Q: Which surface of the target, a GGDEF domain-containing protein from Aliarcobacter, does this 81-residue minibinder cover?

Target: MDYFKKVNDNFGHQIGDEVLIESAQVLSKNIRNVDILGRWGGEEFLVICPETKIEDAIKVASHINAAIKLHKFTTYPNTVTISLGVATFSKHIKNVDDIILNADKALYQAKEEGRDKVIAFYE

Starting binder: DPSFDVFILLVEPVFTDRDPDELLPPSEYRRARTTPDGDHAAESTISRDDTADTIVLTFTLRFADGSRSTFELTLPNPFLN

The two are predicted to dock like this:
Amino acid sequence: MDYFKKVNDNFGHQIGDEVLIESAQVLSKNIRNVDILGRWGGEEFLVICPETKIEDAIKVASHINAAIKLHKFTTYPNTVTISLGVATFSKHIKNVDDIILNADKALYQAKEEGRDKVIAFYE
Amino acid sequence: DPSFDVFILLVEPVFTDRDPDELLPPSEYRRARTTPDGDHAAESTISRDDTADTIVLTFTLRFADGSRSTFELTLPNPFLN
Repeated sequence: MDYFKKVNDNFGHQIGDEVLIESAQVLSKNIRNVDILGRWGGEEFLVICPETKIEDAIKVASHINAAIKLHKFTTYPNTVTISLGVATFSKHIKNVDDIILNADKALYQAKEEGRDKVIAFYE
Repeated sequence: DPSFDVFILLVEPVFTDRDPDELLPPSEYRRARTTPDGDHAAESTISRDDTADTIVLTFTLRFADGSRSTFELTLPNPFLN
């Protein structure tokens, strides 16, 4: 189901864009000072956790998942959740596109399993 | 001594028409895949160069076997419309 398109169709494109901006603000307040937040594509974000153990990366992911779900958005009357795919580098990954592909596979699985969850691939 | 890696979280917001009072508890789901010994980064450095519209990151990774890799990633500023 295309939830973002439904929001834009029902509430106008400005509200969808404002939810994304507000989501970025919530994410930036709920990641660590060393973590880096960037935009990825039109509707996705990328959070980079440097020098992090898997357990701590999952804690960051779970924390921002909870923060978005509990946030009262100013322009959207219902709940926003996030789904997250988590991946890491290894010496067998030869470019950044491969790690992002692994994170995207994990994200796709989170969406197939009901959304509002974190899936981690750390190969 | 645990290895430290660089993790990337790809995040997608999902709009739901659920009632705010039906909030789901935070969920955590892990599907662990074991990286072979020596495949994780033993050390990482990230340098950052910002412009008005983009964030440019350079990753330098050193693995336990002494090999090194360098990557560059350019991200749009998350607060731009």

A: It covers the target's strands and neighbouring helices. The binder's first strand runs between two target strands, making backbone hydrogen bonds with F45, V47 and C49 on one side and T81, S83, G85 and A87 on the other. Its later strands reach target I36, W40, F89 and V96. The structures, and every verdict on whether a swap helps, harms or leaves binding alone, are computed rather than measured.

Q: The first trial swaps binder H to W at position 40 and P to W at position 78. What happens?

A: The variant is predicted to bind more weakly, so the starting design stays. Binder H40 only grazes target Y122, while P78 rests against target L37 and G38. Tryptophan may be too bulky there, but the variant cannot be placed reliably, and either swap could be responsible.

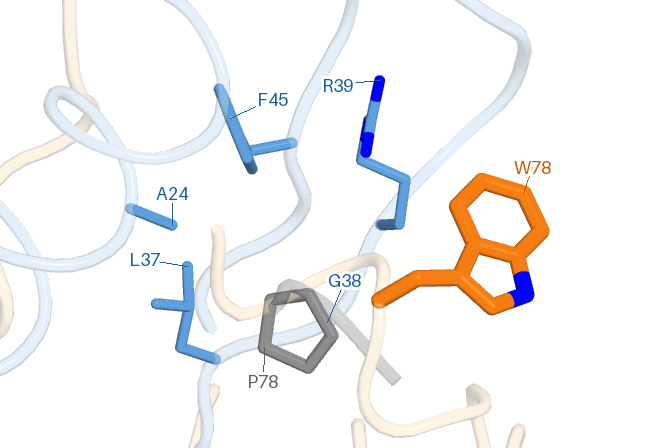
P to W at position 78, overlaid on the earlier pose, with the old side chain gray, the new one orange and target residues including L37, G38 and R39 blue. Throughout, dashed lines are the polar contacts of just the one model drawn; the text follows the consensus of the predictions, so the two can differ.

Q: What about L to K at position 10?

A: Predicted binding is tighter, making this the best design so far. In the first strand, lysine keeps leucine's backbone bond to target G85 and its packing against W40, A103 and L107. It adds contact with target L46 and salt bridges to E44 and D104. A greasy stem with a positive tip plausibly suits this mixed site, though the gain need not come from charge.

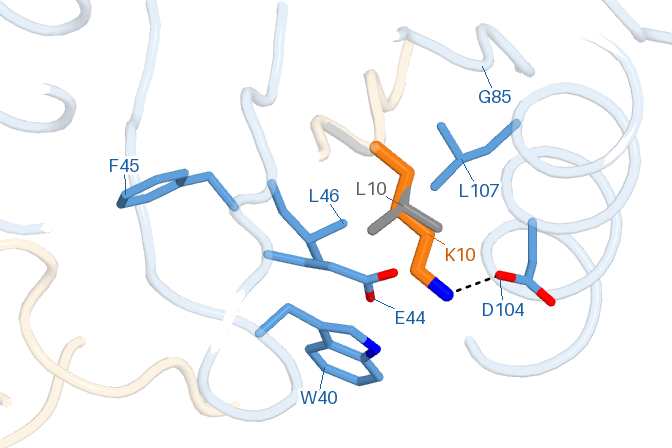
L to K at position 10, among target W40, E44, D104 and L107.

Q: And T to S at position 16, with N to H at position 81?

A: The pair is predicted to bind more weakly and is dropped. In its loop, serine preserves threonine's contacts with target Y76 and T79. At the binder's tail, N81 lies against target D17, whereas histidine finds no stable partner. That loss may matter, but neither swap is tested alone.

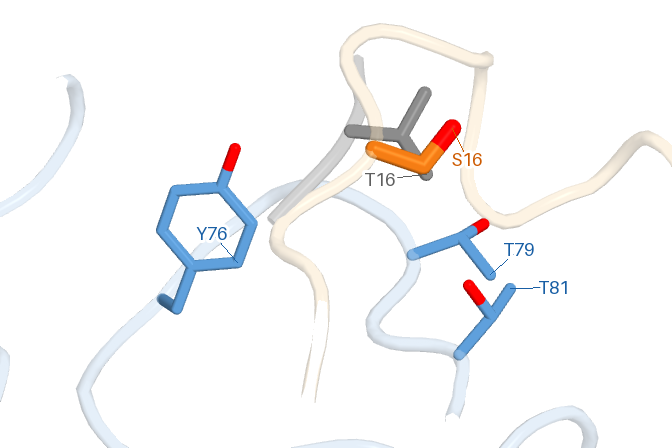
T to S at position 16, beside target Y76, T79 and T81.

Q: How do E to F at position 28 and L to Q at position 80 fare?

A: Weaker binding is predicted, so neither stays. Binder E28, in the second strand, hydrogen-bonds to target S62; phenylalanine cannot, and merely brushes target V118. Position 80 keeps its backbone bond to target R39. Trading a polar bond for little packing may be the cost.

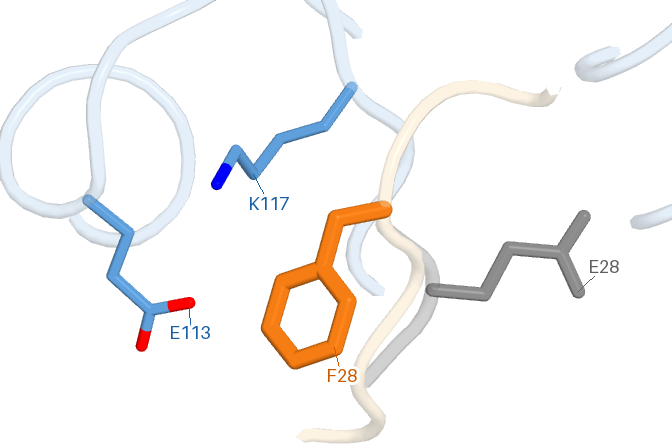
E to F at position 28, with the binders superimposed, near target E113 and K117.

Q: What comes of L to Y at position 9 and S to Y at position 44?

A: This design is predicted to bind much more weakly and is set aside. Binder L9 nestles among target V47, C49, A61 and V86, and S44 makes a backbone hydrogen bond to target E51. Tyrosine could overfill that nonpolar pocket, although there is no dependable pose to check.

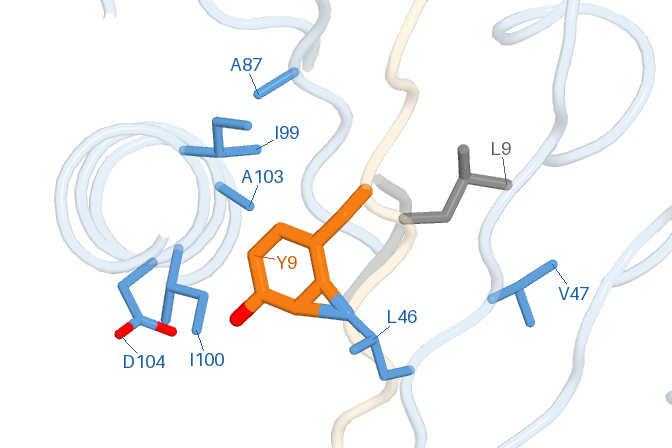
L to Y at position 9, with target L46, V47, A87 and I100.

Q: What about F to M at position 15, plus L to I at position 75?

A: Predicted binding is about the same, and the best design so far stands. Methionine keeps phenylalanine's contacts with target V19 and Y76, exchanging G16 and V80 for I15. Isoleucine still meets target G38 and W40 but loses L46. Both sites seem to tolerate a similar hydrophobic residue.

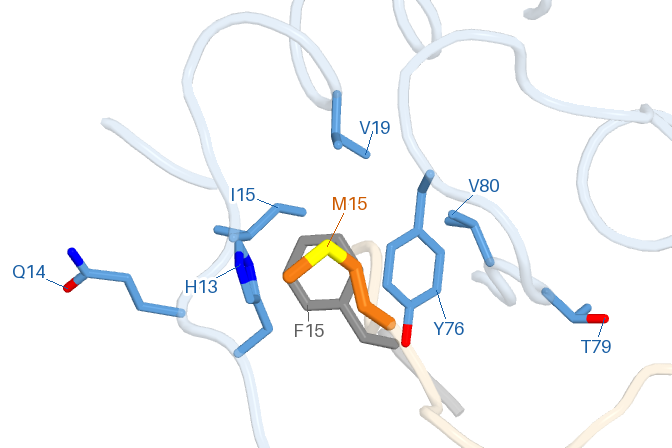
F to M at position 15, beside target I15, V19 and Y76.

Q: And F to E at position 4, with L to Y at position 75?

A: Much weaker binding is predicted, and both are discarded. Binder F4 lies along target E51, T52 and K53, and L75 against target G38, W40 and L46. Glutamate might be repelled by E51, or tyrosine might crowd its site; the variant's placement is too uncertain to say.

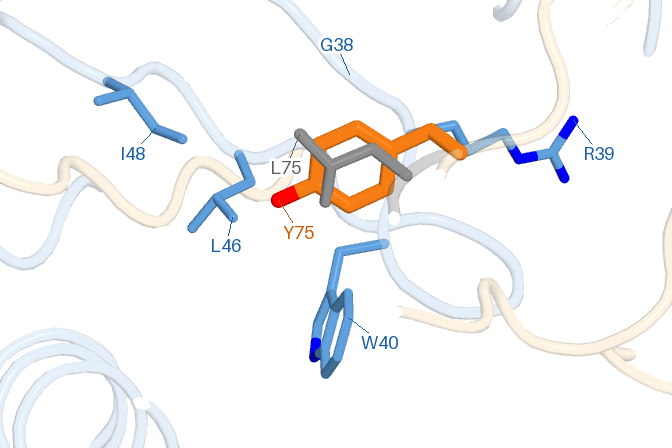
L to Y at position 75, near target G38, W40 and L46.

Q: What does L to R at position 75 do alone?

A: The binder is predicted to bind much more weakly, so leucine stays. No trustworthy pose emerges, but this time a single swap is responsible. The patch formed by target G38, W40 and L46 probably suits a compact hydrophobic side chain better than a long, charged one.

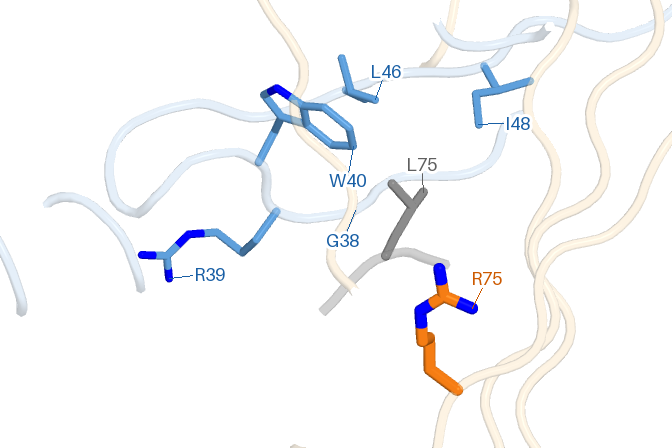
L to R at position 75, overlaid on the earlier pose, by target G38, R39, W40 and L46.

Q: How about Y to S at position 29 and R to G at position 33?

A: Together they are predicted to bind more tightly, and both carry forward. Binder Y29 has a backbone bond to target V118 and touches I119; serine simply rests against V118. Glycine gives up arginine's contacts with target F121 and Y122, while binder R31 gains target I54. These changes, mostly losses, do not explain the improvement.

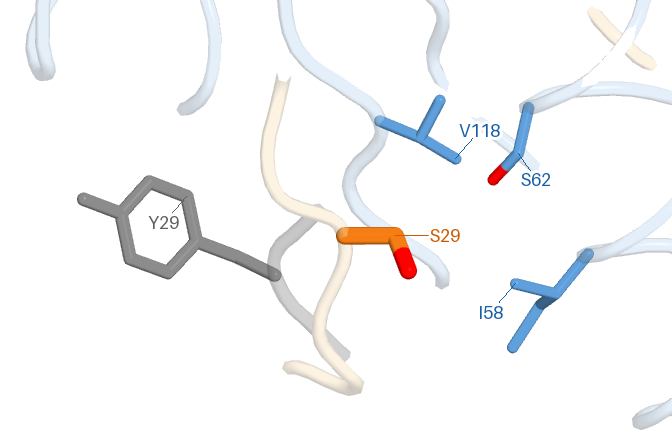
Y to S at position 29, with the binders superimposed, near target I58, S62 and V118.

Q: What follows from P to K at position 13 and L to K at position 80?

A: Predicted binding is far weaker, and the pair is dropped. Binder P13 sits against hydrophobic target F45 and I82, and L80 has a backbone bond to target R39. The new pose is unreliable, but lysine could bury a charge at the first site or meet a like charge at the second.

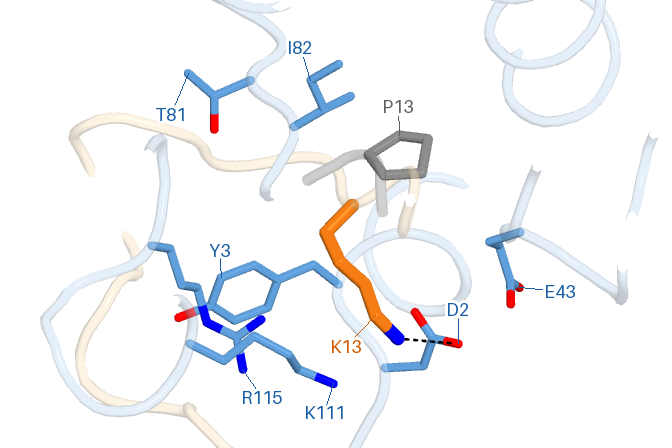
P to K at position 13, with target E43, T81 and I82.

Q: And E to D at position 12, with E to L at position 28?

A: This variant is predicted to bind much more weakly and is not kept. Aspartate retains glutamate's contacts, including the salt bridge to target K111 and the close approach to negatively charged E44. Leucine loses position 28's backbone bond to target V118 and only skims K117, while binder S29 and R31 lose target V118 and I54. That suggests a loosened second strand, without clearing aspartate.

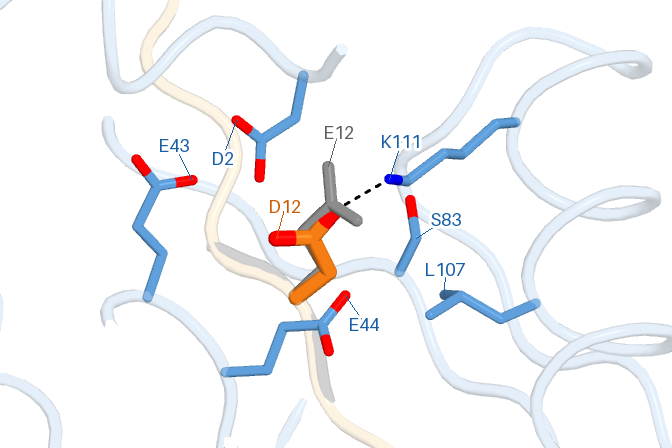
E to D at position 12, among target E44, S83, L107 and K111.

Q: What does D to Y at position 5 do?

A: It is predicted to weaken binding greatly, so aspartate remains. Binder D5 pairs its backbone with target E51 and T52. Tyrosine instead takes over binder F7's site, bonding to target C49 and contacting T52, I54, A57, V86 and T88, while binder S3 inherits D5's partners. The chain slips by two residues here, apparently because a second aromatic ring competes for the pocket.

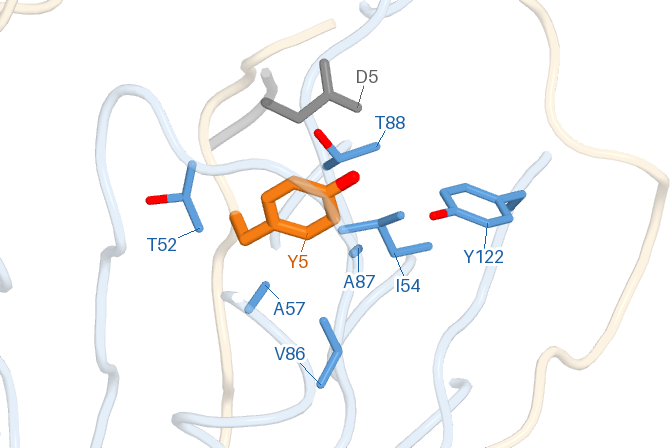
D to Y at position 5, with the binders superimposed, among target T52, I54, A57 and V86.

Q: What about V to W at position 11 and D to R at position 21?

A: The prediction is much weaker binding, and neither is retained. Binder V11 fits among target F45, I82 and L84, and D21, in a loop, forms a salt bridge with target K72. Crowding by tryptophan and repulsion of arginine are both plausible, with no credible pose to separate them.

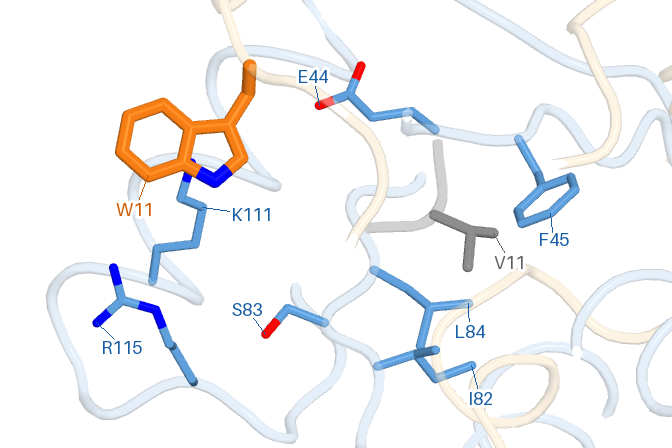
V to W at position 11, overlaid on the earlier pose, by target F45, I82 and L84.

Q: And P to M at position 20, with R to E at position 48?

A: These are predicted to bind far more weakly and are left behind. Binder P20 leans on target N78, and R48, in the third strand, hardly reaches target I36. Proline may brace its loop, but the variant's position is uncertain and such light contacts do not explain the loss.

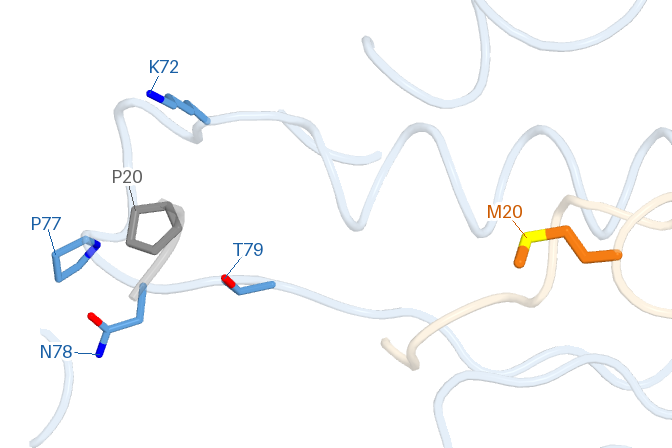
P to M at position 20, overlaid on the earlier pose, near target K72, P77 and N78.

Q: How do P to L at position 13 and P to E at position 76 fare?

A: The result is predicted to bind more tightly and becomes the best design so far. Leucine keeps proline's contacts with target F45 and I82, adds S23 and V80, and forms a backbone bond with E43. Position 76 contacts target R39 as before. Leucine offers a backbone NH that proline lacks, so improved strand pairing and packing are plausible, though either swap may contribute.

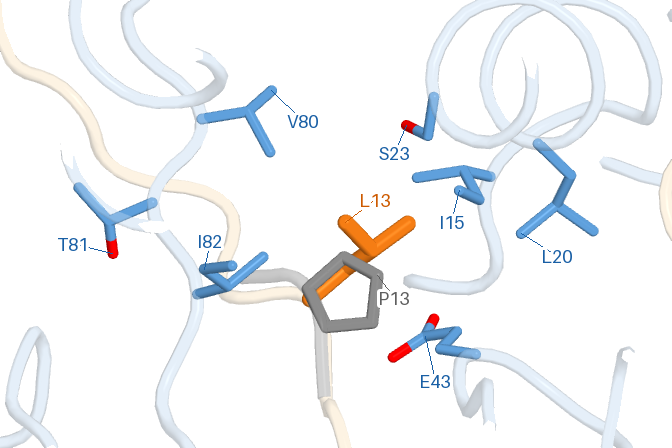
P to L at position 13, among target S23, E43, V80 and I82.

Q: What about V to A at position 11 and L to F at position 57?

A: Binding is predicted to weaken, so both are dropped. Alanine keeps the backbone bond to target F45 but no longer packs against it, touching only I82 and L84. Position 57, in the fourth strand, meets target I36 either way. Binder S27 also loses hydrogen bonds to target K69 and D116. An underfilled pocket at position 11 is one possible cause.

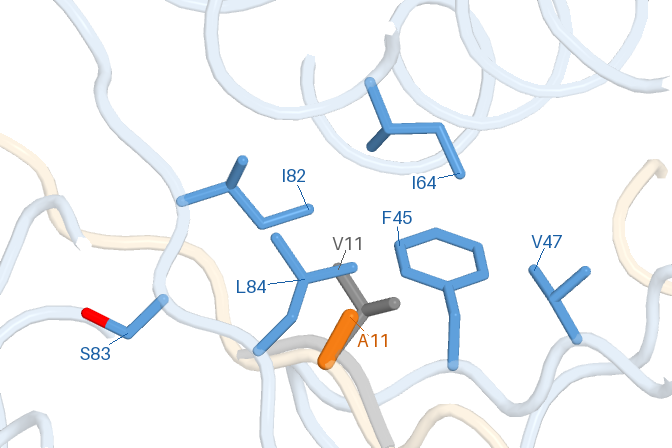
V to A at position 11, beside target F45, I82 and L84.

Q: And K to I at position 10?

A: Predicted binding is essentially unchanged, and lysine stays. Isoleucine gives up the salt bridges to target E44 and D104 and the contact with W40, yet packs against L46, A103, D104 and L107. The charge therefore seems dispensable here, perhaps because hydrophobic packing compensates.

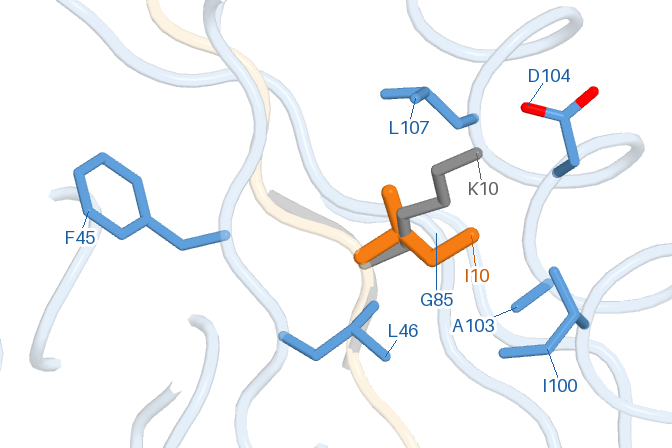
K to I at position 10, among target L46, A103, D104 and L107.

Q: What happens with T to I at position 35 and H to R at position 40?

A: This pair is predicted to bind more tightly and carries forward. Both sit in a loop. Isoleucine keeps threonine's contact with target Y122, loses E123 and gains S90. Arginine just brushes target F89, where histidine has no steady partner. Binder R18, L24 and D39 gain packing against target T79, L70 and H92, though I8 and L9 lose some. The benefit may be spread across small adjustments.

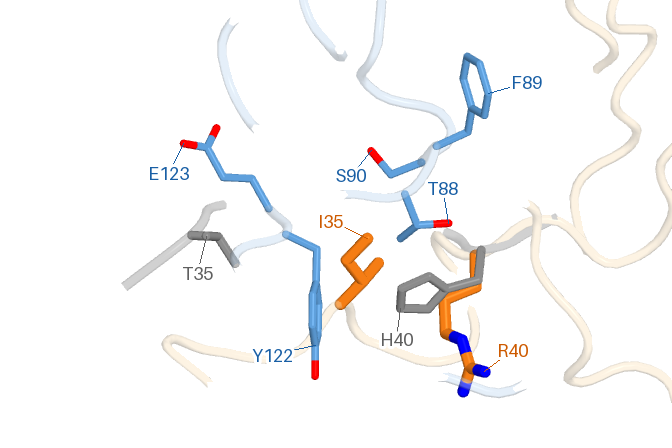
T to I at position 35 and H to R at position 40, with the binders superimposed, near target F89, S90 and Y122.

Q: How about V to D at position 14 and S to G at position 27?

A: The variant is predicted to bind about as tightly and is not adopted. Aspartate keeps valine's backbone bond to target T81, adding a salt bridge to R115 and hydrogen bonds to T81, S83 and D116. Glycine loses serine's bonds to target S62 and N65. Gains and losses may cancel.

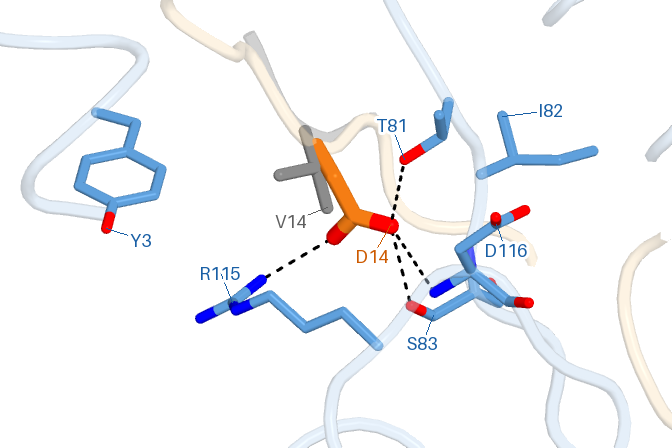
V to D at position 14, beside target T81, S83, R115 and D116.

Q: Which design comes out best overall?

A: The one with K10, L13, S29, G33, I35, R40 and E76. It is predicted to bind much more tightly than the start, with a confidently modelled interface.

Final binder: DPSFDVFILKVELVFTDRDPDELLPPSESRRAGTIPDGDRAAESTISRDDTADTIVLTFTLRFADGSRSTFELTLENPFLN

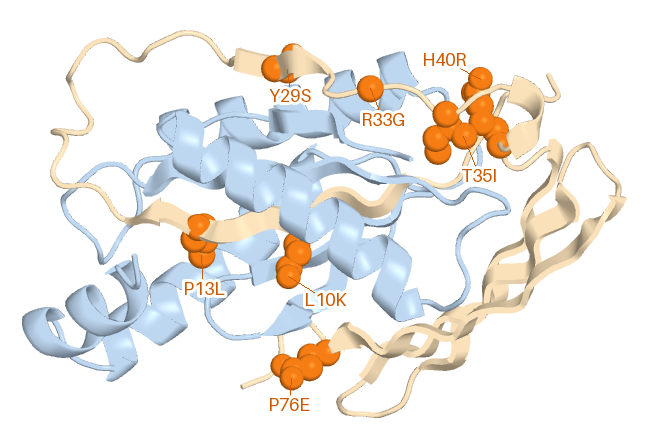
The whole final complex, with the target pale blue, the binder pale orange and side chains that differ from the start as orange spheres.

Q: What does this target want from a binder?

A: The predictions favor a first strand paired with the target along both edges, with hydrophobic side chains sized to their sites: aromatic at binder position 7, leucine at 9 and 13, valine at 11, and phenylalanine or methionine at 15. Position 10 accepts lysine or isoleucine. Position 75 suits leucine or isoleucine against target W40, while binder F59, L61 and F71 cover target F89. Acidic binder residues at 12, 21, 28 and 39 pair with target K111, K72, K117 and K91.

The clearest things to avoid are arginine at 75 and tyrosine at 5. Paired swaps also argue, less firmly, against large aromatics at 9, 11 or 75, alanine at 11, lysine at 13, and hydrophobic replacements for binder E28.